User: A histidine marks one end of a mostly helical site on my target, a helicase associated domain protein from Streptomyces, possibly just one domain of it.

The target sequence is: QAPPQPAGRAARQKRQLDHGLAAVEAFRAREGHLDIRQRDTVTLDGEEFKVGQWLNNLRKRWDTLPEDHLQAVTAAGLTPLAQPAHPTSP

My starting nanobody is: QVQLQESGGGLVQAGGSLRLSCAASGNISSLNGMGWYRQAPGKEREFVAAIFSGGYTAYADSVKGRFTISRDNAKNTVYLQMNSLKPEDTAVYYCASASQSYWGQGTQVTVSS

Modelled complex:
């Protein structure tokens, strides 16, 4: 996915980002915080969404996010890395 | 800055319906979604429903199948259609941004038996 993508693909990828962000906000609405763990899920439109796995994958590609995606995830309160008590723990 | 204004609350008999509206103004392009929360006397505020960018929705289990959230982007307004109302739905209903950074003043919904 290194080369520039066609306009239709870019729109689809933004809709996919918006889907995950909706899940993050649904988690926040339910839980009152954004400490999303890998196994956490939410229900959107009647379907389970694996928001924990989605967030982990987002963080793996954080440094390559397009500027508009980066602005959106930052505005939602997400950070590039989870903040463990000890940073060397796998 | 965003301002949120609720309307549509009132008194209704059990089994009845109400539609709440939340009009948003100000820098609304920064909002990723909007939703409804409610607080009954002596209880903690609880999530009711939300609608997000892309049109995705989420509902609390207690209202699923009875309440429907929708959005009219031309009017910058979010609606909560509340059907089959029960006395336990009695609460002050608040509109809020999905980030919970902006809140309306609340509108009272009272469901009598």
């Amino acid at each position: 996915q290194a080369p520039p993508q066609p306009a239709g693909r870019a729109a689809r990828q933004k809709r996919q980002l918006d889907h995950g962000l909706a899940a993050v906000e649904a988690f926040r609405a339910r839980e009152g915080h954004l400490d999303i763990r890998q196994r956490d899920t939410v229900t959107l439109d009647g379907e389970e969404f694996k928001v924990g796995q989605w967030l982990n994958n987002l963080r793996k590609r954080w440094d390559t996010l397009p500027e508009d995606h980066l602005q959106a995830v930052t505005a939602a309160g997400l950070t590039p890395l989870a903040q463990p008590a000890h940073p060397t723990s796998p | 800055q965003v301002q949120l204004q609720e309307s549509g609350g009132g008194l209704v008999q059990a089994g009845g319906s109400l539609r709440l509206s939340c009009a948003a103004s100000g820098n609304i392009s920064s909002l990723n979604g909007m939703g409804w929360y409610r607080q009954a006397p002596g209880k903690e505020r609880e999530f009711v429903a939300a609608i997000f960018s892309g049109g995705y929705t989420a509902y609390a289990d207690s209202v699923k199948g009875r309440f429907t959230i929708s959005r009219d982007n031309a009017k910058n307004t979010v609606y909560l259609q509340m059907n089959s109302l029960k006395p336990e739905d009695t609460a002050v209903y608040y509109c809020a941004s999905a980030s919970q950074s902006y809140w309306g003043q609340g509108t009272q919904v009272t469901v009598s038996s």

How do they meet?

Reply: Every structure and outcome here is computed, with no measured affinity behind it. In the binder's CDR2 loop, Tyr56 rests against target His19 and Ala22, Phe52 covers the neighboring helix surface, and Thr57 hydrogen-bonds to Asp45 in a target loop. Framework residues Tyr37 and Phe47 meet target Ala29, while Ala98 in CDR3 touches target Glu25.

User: What happens on changing the binder's phenylalanine 52 to lysine?

Reply: The candidate is far less likely to bind, by the model. The ring lies against target Ala22, Glu25, Ala26 and Leu44, whereas lysine yields no reliable placement. Despite the nearby glutamate, this largely nonpolar patch probably accommodates a charge poorly.

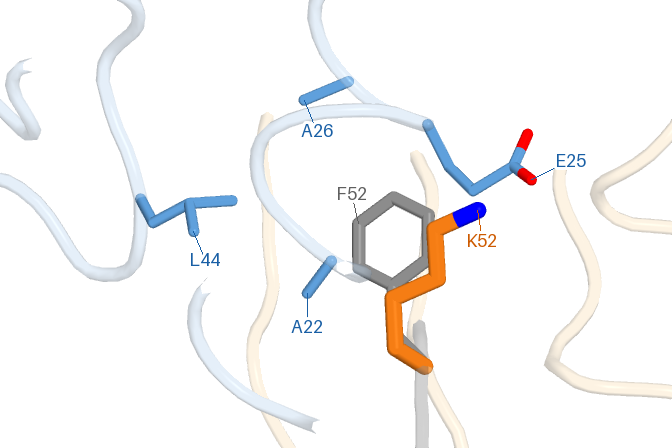
Phenylalanine 52 to lysine is overlaid on the earlier pose, with the old side chain gray, the new one orange, and target Ala22, Glu25, Ala26 and Leu44 blue. Throughout, dashed lines are the polar contacts of just the one model drawn; a bond that most other predictions lack is treated as absent in the text.

User: What about glycine 33 to asparagine, in CDR1?

Reply: Predicted binding becomes far less likely. Glycine has no lasting contact with the target, so lost contacts don't explain why the complex turns uncertain. The loop may need glycine's small size or backbone freedom.

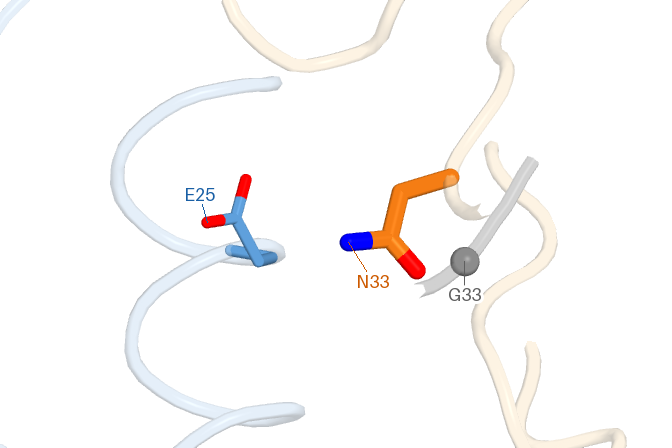
Glycine 33 to asparagine appears beside target Glu25.

User: And alanine 98 to histidine, in CDR3?

Reply: By the model, this one is much less likely to bind. Alanine sits against target Glu25, and histidine leaves the docking unresolved. A ring may be too large for the space a methyl group occupies.

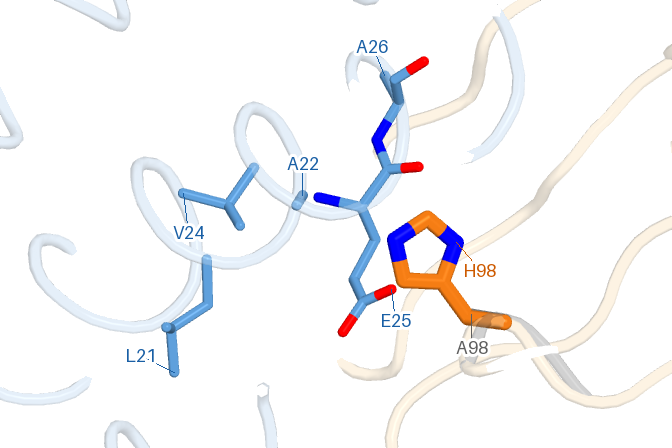
Alanine 98 to histidine is superimposed on the earlier pose near target Ala22, Glu25 and Ala26.

User: How does tyrosine 56 to leucine fare in CDR2?

Reply: It lowers the predicted chance of binding. Tyrosine lies against target His19 and Ala22, and no dependable arrangement emerges with leucine. Hydrophobicity alone seems a poor substitute for a flat aromatic ring beside the histidine.

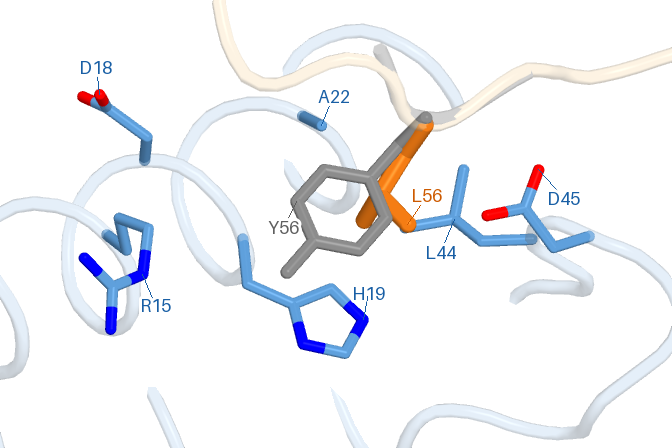
Tyrosine 56 to leucine is laid onto the earlier pose beside target His19, Ala22 and Leu44.

User: Next door, what does threonine 57 to serine do?

Reply: The modelled likelihood of binding hardly moves. Serine retains a hydroxyl and the same hydrogen bonding to target Asp45, including the link between backbones. Threonine's methyl group appears dispensable, but removing it gains nothing, so threonine stays.

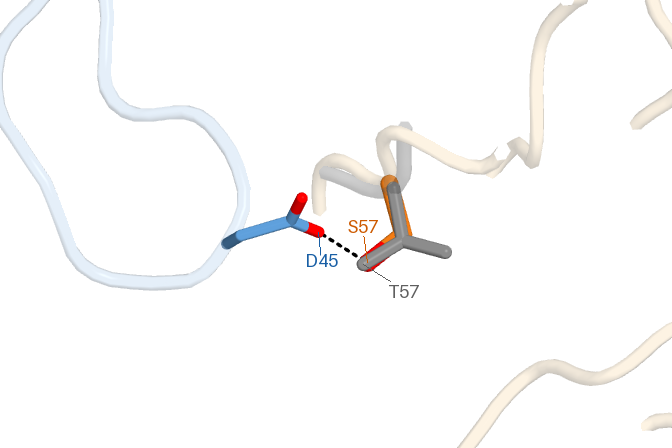
Threonine 57 to serine is shown with target Asp45.

User: What comes of glutamine 100 to tyrosine, in CDR3?

Reply: The model makes this candidate less likely to bind. Glutamine only grazes target Arg28 and Ala29, and with tyrosine the nanobody has no convincing position. Those faint contacts don't reveal the cause.

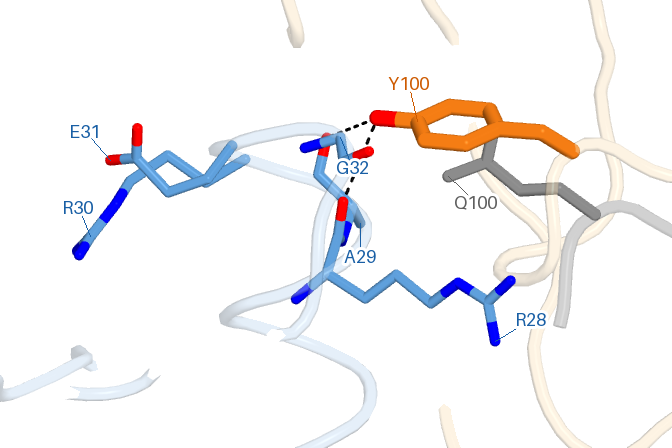
Glutamine 100 to tyrosine is drawn with the target stretch from Arg28 to Gly32.

User: How about glycine 54 to leucine, in CDR2?

Reply: Binding is predicted to be about as likely as before. Leucine reaches target Asp18, where glycine has no stable contact. A greasy side chain against a carboxylate probably offers little, and the replacement isn't kept.

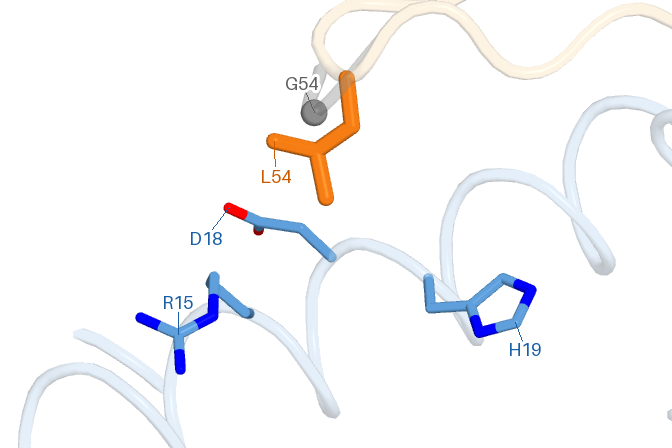
Glycine 54 to leucine appears near target Arg15, Asp18 and His19.

User: What if the replacement is tyrosine 56 to glycine?

Reply: The computed chance of binding falls sharply. Glycine removes the whole side chain that meets target His19 and Ala22, and the binding geometry becomes uncertain. Lost packing and a looser loop could both contribute.

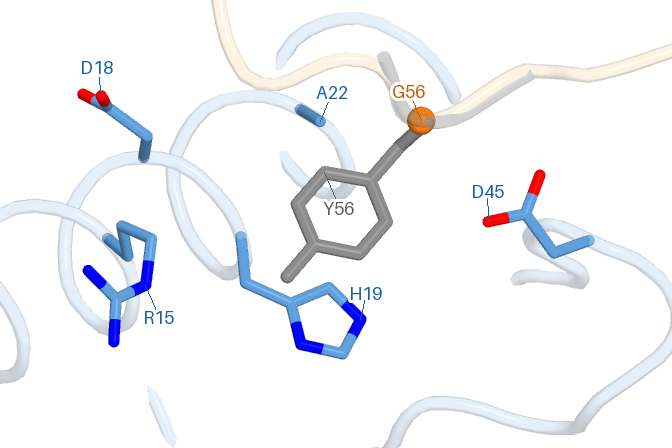
Tyrosine 56 to glycine is overlaid on the earlier pose with target His19, Ala22 and Asp45.

User: And serine 53 to histidine, also in CDR2?

Reply: The candidate is about equally likely to bind, by the model. Serine just brushes target Asp18, while histidine rests against it. As with leucine at binder position 54, touching this aspartate brings no evident benefit, so serine remains.

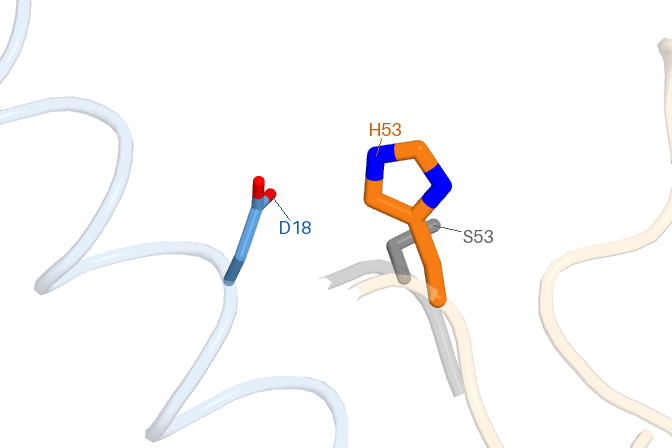
Serine 53 to histidine is shown beside target Asp18.

User: What does tyrosine 56 to isoleucine give?

Reply: It gives a design far less likely to bind in the prediction. No trustworthy arrangement replaces the ring's contacts with target His19 and Ala22. Leucine, glycine and isoleucine all fall short, suggesting that tyrosine's flat shape, reach or hydroxyl matters.

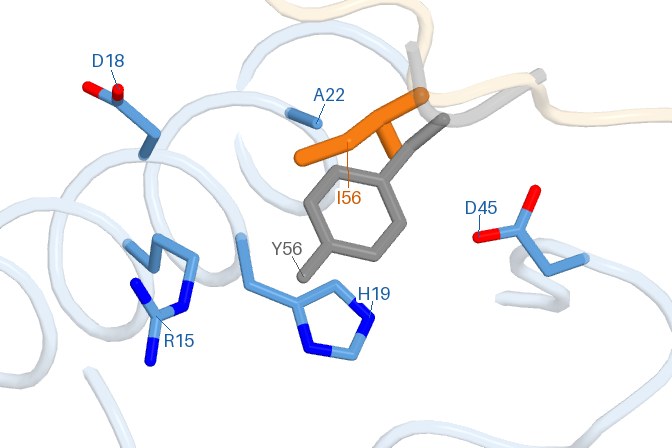
Tyrosine 56 to isoleucine is drawn near target His19, Ala22 and Asp45.

User: How does alanine 98 to valine compare?

Reply: Binding is less likely, the model says, though the drop is smaller than with histidine. Alanine's fit against target Glu25 again gives way to an unsettled complex, consistent with limited room. The starting nanobody is still the best design so far.

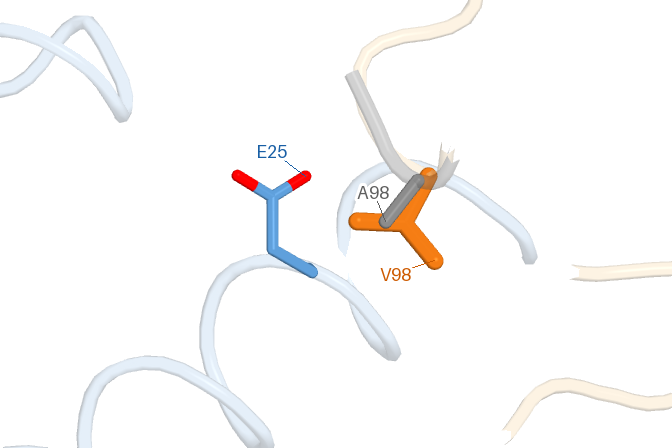
Alanine 98 to valine is superimposed on the earlier pose at target Glu25.

User: What about asparagine 32 to proline, in CDR1?

Reply: This candidate is more likely to bind, by the model, and becomes the best design so far. Asparagine only skims target Glu25, but proline settles against it. Elsewhere, binder Tyr37 gains a hydrogen bond to the backbone of target Ala29, binder Tyr56 reaches target Leu44, and binder Ser99 meets target Arg28. Proline restricts the backbone, which may hold the loop in a shape that seats the whole face better.

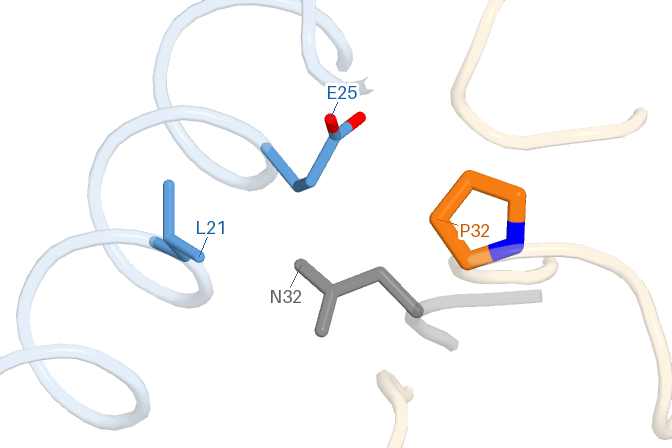
Asparagine 32 to proline appears with target Leu21 and Glu25.

User: With Pro32 in place, what does serine 99 to asparagine do in CDR3?

Reply: It raises the predicted likelihood of binding and is carried forward. Both side chains lie against target Arg28, so the contacts don't explain the gain. The longer polar amide might fit the arginine better, but that is conjecture.

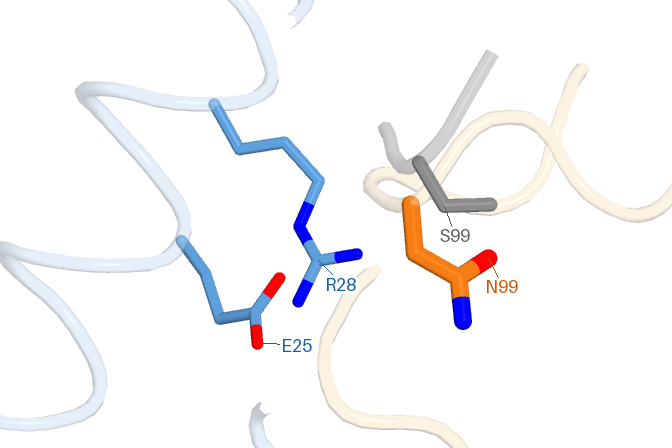
Serine 99 to asparagine is shown near target Glu25 and Arg28.

User: On that design, how does phenylalanine 52 to valine fare?

Reply: The model finds it more likely to bind, so Val52 joins Pro32 and Asn99 in the best design so far. Valine keeps contact with target Ala22 and Glu25 while giving up Ala26 and Leu44. Meanwhile, binder Ser53 gains hydrogen bonds to target Glu25 through its backbone and side chain, and binder Ala98 forms a backbone-to-backbone hydrogen bond with target Ala29. A smaller nonpolar residue may let these partners approach without introducing the charge that lysine brings.

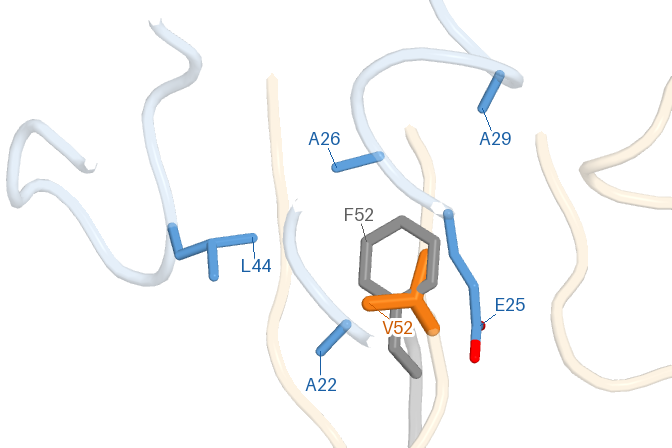
Phenylalanine 52 to valine is drawn with target Ala22, Glu25, Ala26, Ala29 and Leu44.

User: And alanine 58 to arginine, in CDR2?

Reply: That makes modelled binding far less likely, so alanine stays. It lightly touches target Ala26 and Thr43, and with arginine the nanobody cannot be placed with any certainty. Even a light contact may leave too little room for a long, charged side chain.

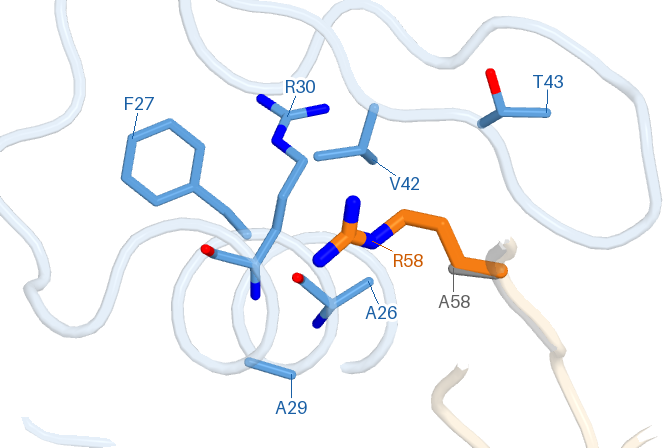
Alanine 58 to arginine is laid onto the earlier pose near target Ala26, Arg30 and Thr43.

User: What happens with glutamine 100 to tryptophan?

Reply: The predicted chance of binding is essentially unchanged, and glutamine is retained. In the best design so far, it hydrogen-bonds to the backbone of target Ala29. Tryptophan preserves that bond and adds contact with target Glu31 and Gly32, while binder Ala98 comes to rest against target Ala29. Bulk alone therefore seems not to explain the tyrosine result, although the surrounding design differs between those candidates.

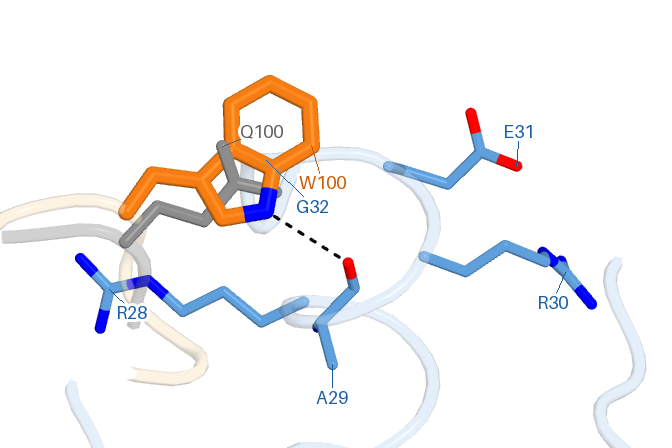
Glutamine 100 to tryptophan appears beside target Ala29, Glu31 and Gly32.

User: Which design is best overall?

Reply: It combines asparagine 32 to proline, serine 99 to asparagine and phenylalanine 52 to valine. By the model, it is far more likely to bind than the starting nanobody, and its interface is predicted with confidence.

Its sequence is: QVQLQESGGGLVQAGGSLRLSCAASGNISSLPGMGWYRQAPGKEREFVAAIVSGGYTAYADSVKGRFTISRDNAKNTVYLQMNSLKPEDTAVYYCASANQSYWGQGTQVTVSS

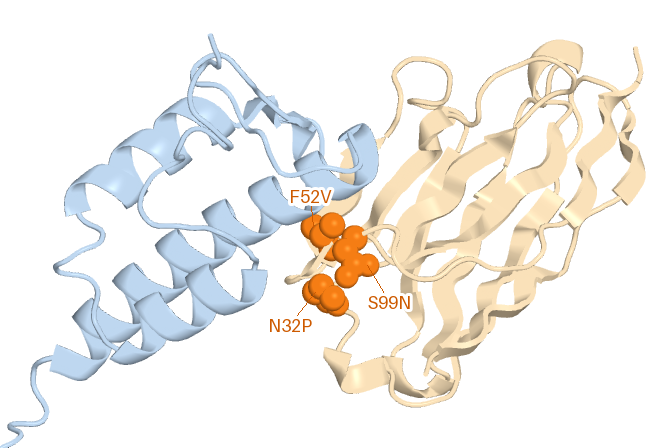
The whole final complex shows the target in pale blue and the binder in pale orange, with side chains that differ from the start as orange spheres.

User: So what does this target want from a binder?

Reply: The predictions favor compact side chains around target Glu25: proline at binder position 32, nonpolar valine at 52, and a hydrogen-bonding serine at 53. Target Ala29 is another hub, with binder Tyr37 and Phe47 lying against it and Tyr37, Ala98 and Gln100 bonding to its backbone. Beside it, target Arg28 is better matched by asparagine than serine at binder position 99. Across the site, the model favors tyrosine at 56 against target His19, Ala22 and Leu44, and threonine or serine at 57 to bond with target Asp45.

In the binder, the predictions argue against lysine at 52, aliphatic residues or glycine at 56, and, at least in the starting design, tyrosine at 100. Extra contact with target Asp18, Glu31 or Gly32 brings no clear gain. Binder Gly33, Ala58 and Ala98 appear best left small, since every larger residue tried there makes predicted binding less likely.